# A nanobody interface on a Paraburkholderia CarG family protein

A histidine in a loop near the target's C-terminus marked one edge of the binding site, beside strands bearing valines and a tyrosine. The target was a carbapenem self-resistance protein of the CarG family from an unclassified Paraburkholderia, and the binder was a nanobody (VHH).

Target sequence: MKPLLPARSLSLSLALAACCTLTYAAPAVQGARVIPVNNGINTLKLQGQHAMAVRAWRENFNAHGFDVVTMYVQDGGAKPGAWNIVPVFDHDAVKPEHLEIVASGGADCMLRDFRLVSAADGKSTSLVTATRDMGDSYADAAKVRFDYYVLTENDEGSAGHPRMYFEWKSSRTASRPYCDVNDAFRDELHLGPTSGQGGAGGE

Starting nanobody: QVQLVESGGGLVQAGGSLRLSCAASGSISDFPFVGWYRQAPGKQRELVAAIIVYFMTIYADSVKGRFTLSRDNAKNTVYLQMNSLKPEDTAVYYCNVKGKDEYWGQGTQVTVSS

Computed backbone of the complex, before any changes:
């Protein structure tokens, strides 16, 4: 009564090229988490390798200071033990590579922020950025665009890319305007705030 | 352009189970958001379960432990297995994908009788 593996068992796997493969639906991955990125040095793993994210405030002595985040992986290049930058490759034909991620805004609302998300098995990592148009002011709701990136490995060593980088995959405009992009992350993507300085002026 | 077709709704007694399917006319793995919403009469549409950021599965608190979201990329289909159904699960269930554009199915009615 349990013919779990008849010749049709498979989905992603079967060899019987002349046999129709049966693909079972994979269960949803449990335990994926938003990775907190606090001010200072944040140690983490990317694809099983030691990594760090450094988040630093760029002081402006008014409400328009901003955070800069840079990410690094150990052994991401030819020299064993060396730290290498994990950059972001955007869908911008003029300036596709960025070495940093910025979170910024004003006293009332964050206009740009991000989420870093890792699968429970450690084999997938996504970066999502949210960017609001300036609109009429920092305090007014305006259009928000999400940009989605997936951590990509350059295992073949193709020139022009490092071992690991975030590769742009798609963009989406939020379903409605927002003032603070962290509300867009919460309401549209169900991604809570990143720890640290996100939303500093949101009181 | 992507078309979404839901199936598997119907009438079921409390404590029963249903499995919803959403077949897409294109690749669902290309969408960073794929999931199910529901809307009961007189209520706002609410998220039930979704795969977000290409791989992260989330559930509304009201369905955790009872509902399981899964997908079959080879068939471009996403499934919602609904167990231990309650009368408050009665709603129209909508398949949704969000990428550059957003697409919705026409909805399938789920009715849970006491």
């Amino acid at each position: 009564m349990k013919p779990l593996l008849p010749a049709r068992s498979l989905s992603l796997s079967l060899a019987l090229a002349a046999c129709c493969t049966l693909t079972y639906a994979a269960p949803a991955v449990q335990g994926a988490r938003v990775i907190p990125v606090n001010n200072g040095i944040n140690t983490l793993k990317l694809q099983g390798q030691h990594a760090m994210a450094v988040r630093a405030w760029r002081e402006n002595f008014n409400a328009h200071g901003f955070d800069v985040v840079t990410m690094y992986v150990q052994d991401g290049g030819a020299k064993p033990g060396a730290w290498n930058i994990v950059p972001v490759f955007d869908h911008d034909a003029v300036k596709p590579e960025h070495l940093e991620i910025v979170a910024s805004g004003g006293a009332d609302c964050m206009l740009r922020d991000f989420r870093l998300v890792s699968a429970a098995d450690g084999k997938s990592t996504s970066l999502v950025t949210a960017t609001r148009d300036m609109g009429d002011s920092y305090a007014d709701a305006a259009k928000v665009r999400f940009d989605y990136y997936v951590l990509t490995e350059n295992d073949e060593g193709s020139a022009g890319h490092p071992r690991m980088y975030f590769e742009w995959k798609s963009s989406r405009t939020a379903s409605r305007p927002y003032c603070d992009v962290n509300d867009a992350f919460r309401d549209e993507l169900h991604l809570g705030p990143t720890s640290g300085q996100g939303g500093a002026g949101g009181e | 352009q992507v078309q979404l077709v839901e199936s598997g709704g119907g009438l079921v007694q409390a404590g029963g189970s249903l499995r919803l399917s959403c077949a897409a006319s294109g690749s669902i793995s290309d969408f960073p958001f794929v999931g199910w919403y529901r809307q009961a009469p007189g209520k706002q549409r609410e998220l039930v379960a979704a795969i977000i950021v290409y791989f992260m599965t989330i559930y509304a608190d009201s369905v955790k432990g009872r509902f399981t979201l899964s997908r079959d990329n080879a068939k471009n289909t996403v499934y919602l297995q609904m167990n231990s159904l309650k009368p408050e699960d009665t709603a129209v269930y909508y398949c949704n994908v969000k990428g550059k554009d957003e697409y919705w199915g026409q909805g399938t009615q789920v009715t849970v009788s006491s």

Residues were numbered sequentially along each chain, not by an antibody convention. All structures and effects on binding were computed rather than measured. Each mutant was made from, and compared with, the best design so far, termed the baseline.

## CDR2 at the histidine loop, and the flanking CDRs

The I52->M mutant was a poorer predicted binder than the starting design. In CDR2, I52 had rested against target L191, whereas the methionine could not be placed reliably. A compact, branched side chain may have suited that leucine better than a flexible one.

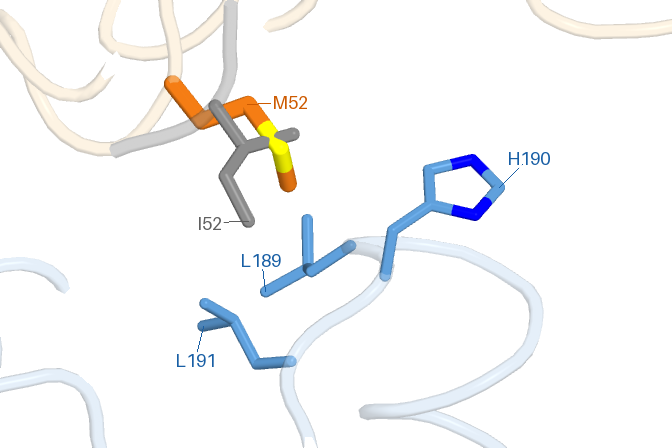
I52->M beside target L189, H190 and L191, with the old side chain gray, the new one orange and target residues blue. These views use one predicted model apiece and draw its polar contacts as dashes; some don't hold up in repeat predictions, and the text doesn't count them.

With I58->S, also in CDR2, the design ranked far lower. The isoleucine had lain against target H190, and no dependable pose emerged for serine, which probably offered the ring too little nonpolar surface.

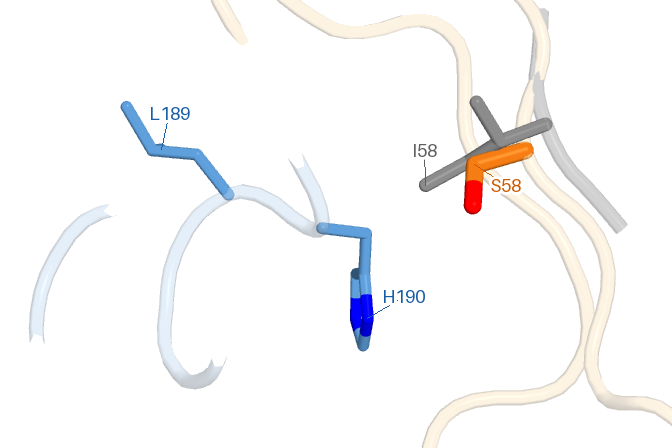
I58->S beside target L189 and H190.

The pair P32->F in CDR1 and Y59->K in CDR2 was predicted to bind far worse. The proline had contacted target Y148, while the tyrosine had only grazed target A28 and Q30. Neither new residue was positioned with confidence, and their effects could not be separated.

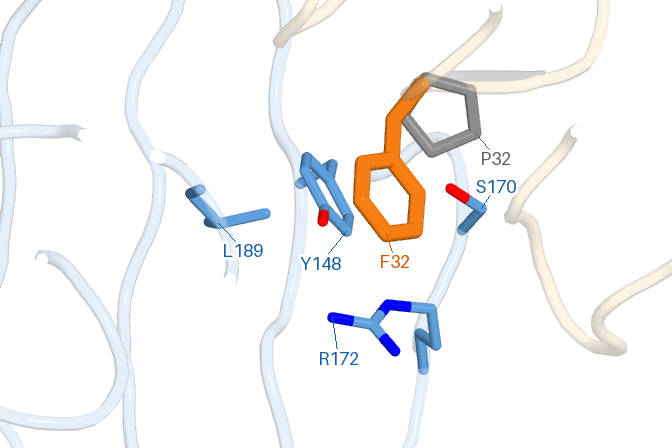
P32->F laid onto the earlier pose, with target Y148, S170, R172 and L189.

I52->Y made the nanobody far less likely to bind, by the model. The contact with target L191 gave way to an uncertain pose. Together with the methionine result, this suggested a space that tolerated longer side chains poorly.

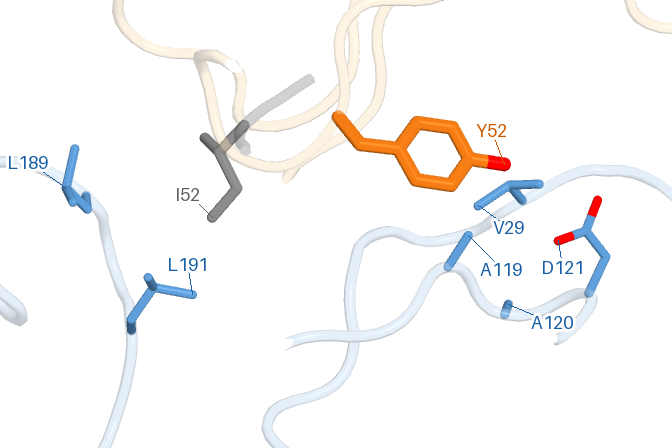
I52->Y with target residues including V29, A119, L189 and L191.

In CDR3, K98->I ranked far lower. Lysine had packed along target R172 despite their like charges, and isoleucine had no reliable placement. A long side chain with a polar tip may have been a better neighbor for arginine than a branched hydrocarbon.

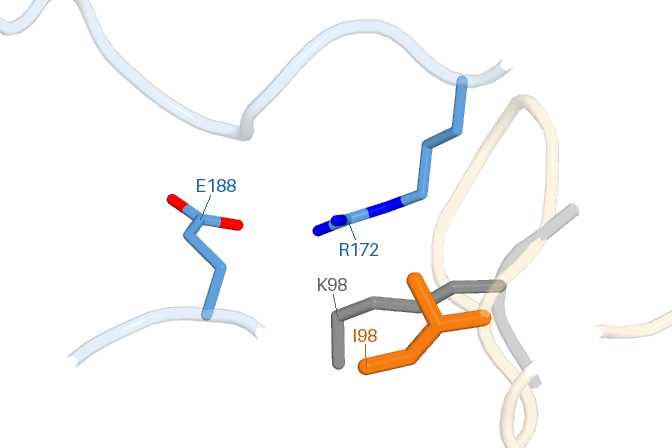
K98->I beside target R172 and E188.

The P32->T mutant was predicted to bind worse. Proline had met the ring of target Y148, but the threonine's position was uncertain. Proline both packs well on aromatic rings and stiffens loops, and either property could have mattered.

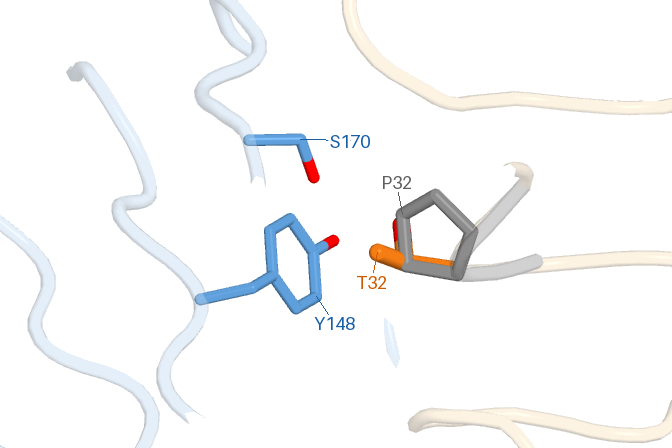
P32->T laid onto the earlier pose, with target Y148 and S170.

## The CDR2 tip and the target strands

Combining I52->F with F55->W gave a far poorer predicted binder. Binder I52 had touched target L191, and binder F55 had spread across target V117 to A119 and S124 to S126. Neither new ring was placed confidently. Crowding was plausible, but could not be assigned to either replacement.

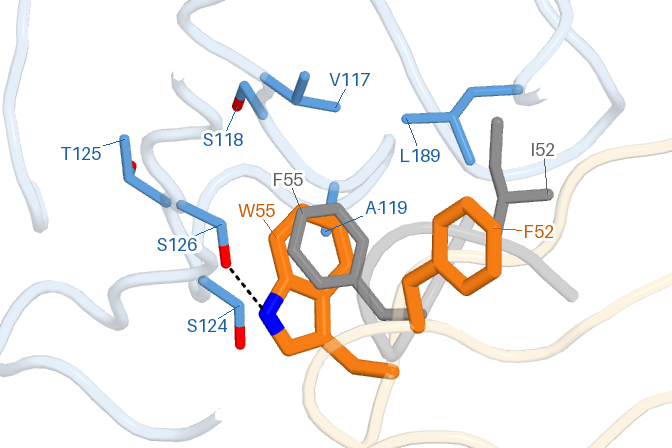
I52->F and F55->W with target V117 to A119, S124 to S126 and L189.

The mutant carrying V53->I and F55->V ranked lower. Binder V53 had packed against target V117, S126 and V128, with a backbone hydrogen bond to S126. Enlarging it while shrinking the broad ring at position 55 may have spoiled the fit, although no trustworthy pose showed how.

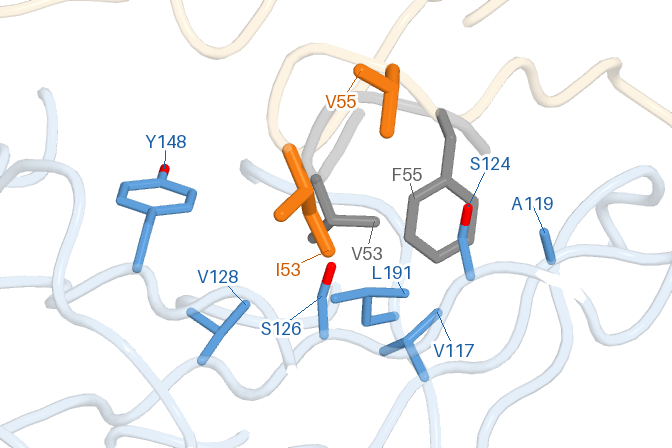
V53->I and F55->V with target residues including V117, S126 and V128.

Alone, F55->M was predicted to bind far worse. Phenylalanine had covered the patch around target V117 and S126, whereas methionine's placement remained unresolved. Hydrophobicity by itself appeared insufficient there.

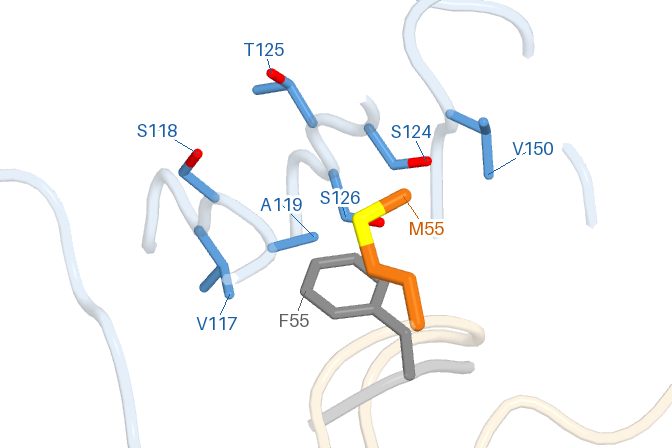
F55->M beside target V117 to A119, S124 to S126 and V150.

## The surface around target Y148 and R172

Together, Y59->F and K98->Q ranked about level with the baseline, which remained the starting design. Phenylalanine made no steady contact where tyrosine had brushed target A28 and Q30. Glutamine kept the packing on target R172 and added a hydrogen bond to it, while binder V53 lost its packing on target S126. Position 98 thus seemed able to do without a positive charge.

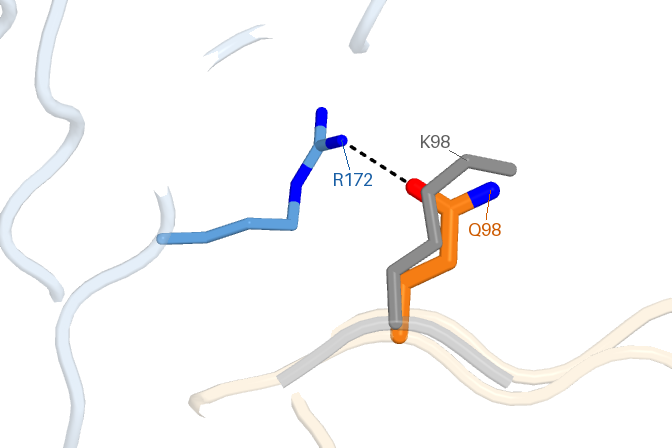
K98->Q beside target R172.

Y54->G, in CDR2, left the design far less likely to bind, by the model. Tyrosine had lain against target Y148, V150 and K169 and hydrogen-bonded to S170. Glycine, for which no reliable pose was found, had no side chain to offer and may also have loosened the loop.

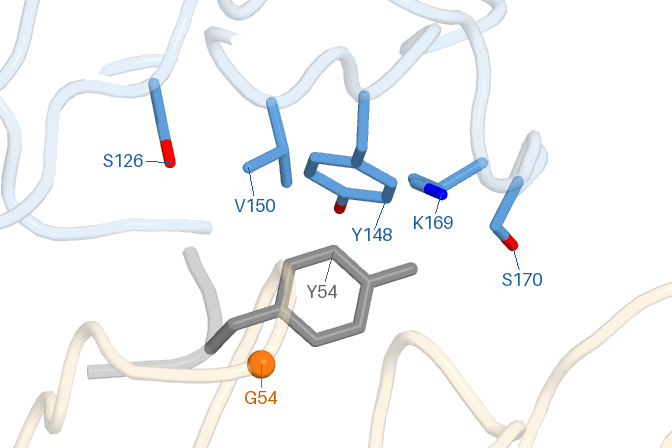
Y54->G with target S126, Y148, V150, K169 and S170.

Y54->W gave a better predicted binder and became the baseline. Tryptophan kept the contacts with target Y148, V150 and K169 and reached S126, but lacked the hydrogen bond to S170. Binder V53 also stopped packing on target S126 and V128. Read alongside glycine, this suggested that broad aromatic surface mattered more than the hydrogen bond.

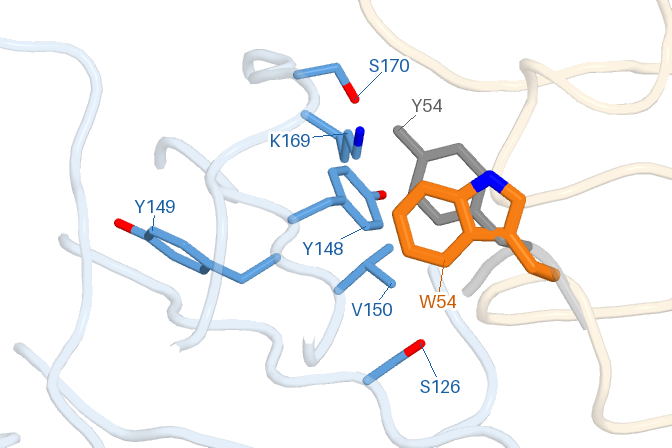
Y54->W with target residues including S126, Y148, V150 and K169.

## CDR1 beside target L189 and H190

The combination of F33->N and V53->Y ranked far lower. Binder F33 had contacted target L189 and H190, while binder V53 had retained its packing on target V117 and its backbone bond to S126. With the new pose uncertain, added polarity at position 33, added bulk at 53, or both could have been responsible.

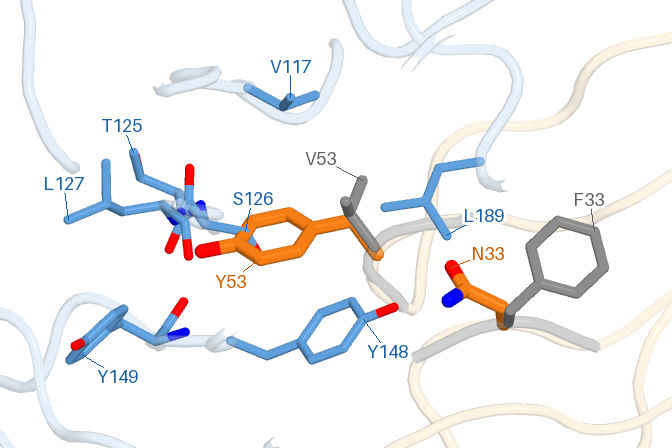
F33->N and V53->Y laid onto the earlier pose, with target residues including V117, S126, Y148 and L189.

F33->M was predicted to bind better and was carried forward. Methionine only skimmed target E188, L189 and H190, so its own contacts did not explain the gain. Elsewhere, the backbone of binder K100 gained hydrogen bonds to target S170 and the backbone of S171. Binder W54 lost contact with target S126, and binder E102 lost a salt bridge to target R172. Removing the ring may have let CDR3 settle differently against the strand.

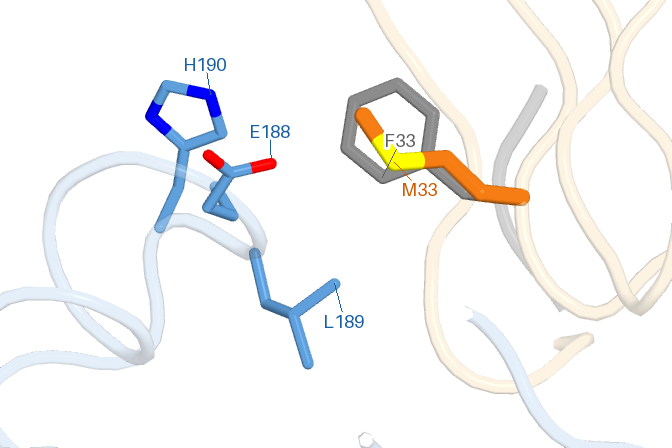
F33->M beside target E188, L189 and H190.

## CDR2 between target V117 and H190

F55->L ranked about the same as the baseline and was not kept. Leucine held target V117 and S124 to S126 but gave up target A32, S118 and A119. In possible compensation, binder V53 packed on target S126, binder M56 packed on target V117, and the salt bridge from binder E102 to target R172 returned.

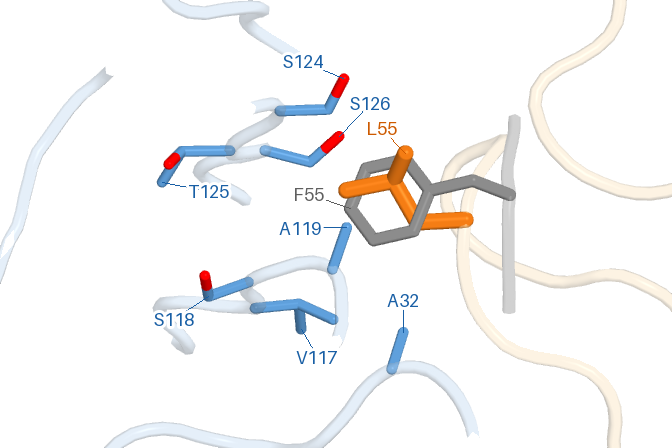
F55->L with target A32, V117 to A119 and S124 to S126.

The mutant with T57->I and I58->Y ranked higher and became the baseline. Position 57 made no steady target contact before or after, while tyrosine took over the packing on target H190. An aromatic ring could have suited the histidine, consistent with the poor result for serine, but neither replacement was tested alone.

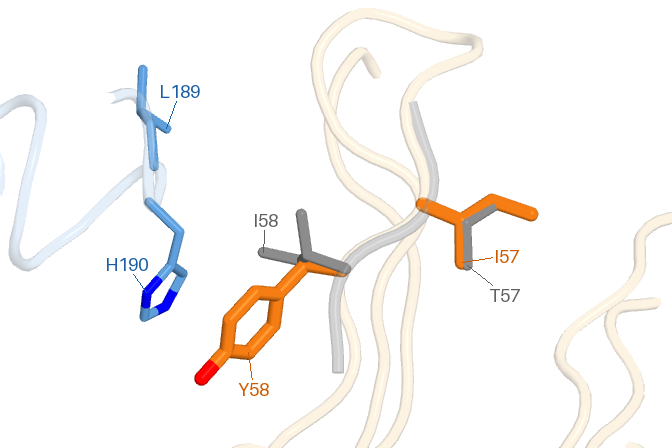
T57->I and I58->Y beside target L189 and H190.

Repeated on this baseline, F55->L was predicted to bind better and was retained. Leucine again left target A32 and A119, but now kept S118 along with V117 and S124 to S126. Binder V53 regained target V128, while target R172 gained a backbone hydrogen bond from binder G99 and packing from binder E102. The value of leucine apparently depended on the replacements at positions 57 and 58, perhaps through a shift in how the nanobody sat.

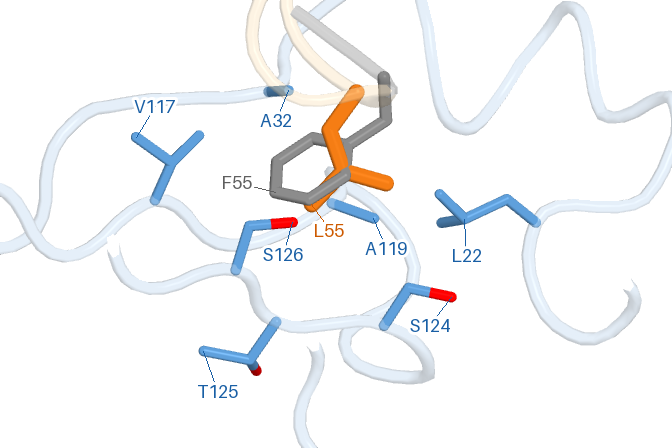
F55->L with the old binder laid onto the new pose, beside target residues including A32, V117, A119 and S124 to S126.

## The interface as a whole

The best design carried F33->M, Y54->W, F55->L, T57->I and I58->Y. It ranked far higher than the start, and its interface was predicted with confidence.

Final sequence: QVQLVESGGGLVQAGGSLRLSCAASGSISDFPMVGWYRQAPGKQRELVAAIIVWLMIYYADSVKGRFTLSRDNAKNTVYLQMNSLKPEDTAVYYCNVKGKDEYWGQGTQVTVSS

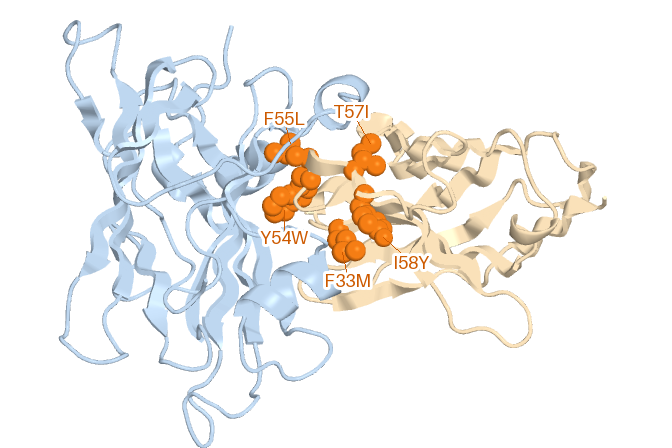
The final complex, with the target pale blue, the binder pale orange and side chains that differ from the start as orange spheres.

The predictions favored a largely hydrophobic CDR2 as the core of the interface. Compact, branched residues suited binder positions 52 and 53, with isoleucine against target L189 to L191 and valine against target V117, S126, V128 and Y148. Position 54 favored a large aromatic ring over target Y148, V150 and K169. Position 55 accepted phenylalanine or leucine, with leucine preferred once I57 and Y58 were present. In the final model, those two residues met target V29 and H190 respectively, and the unvaried binder M56 lay against target A32 to V34, V117 and L191.

Around this core, the predictions favored binder P32 on target Y148, methionine over phenylalanine at binder position 33, and a long, polar-tipped residue at position 98 beside target R172. CDR3 added backbone hydrogen bonds along target S170 to R172 and a salt bridge from binder E102. The changes to avoid, by the model, were longer side chains at binder position 52, very small ones at 54 or 58, threonine at 32, methionine at 55 and isoleucine at 98.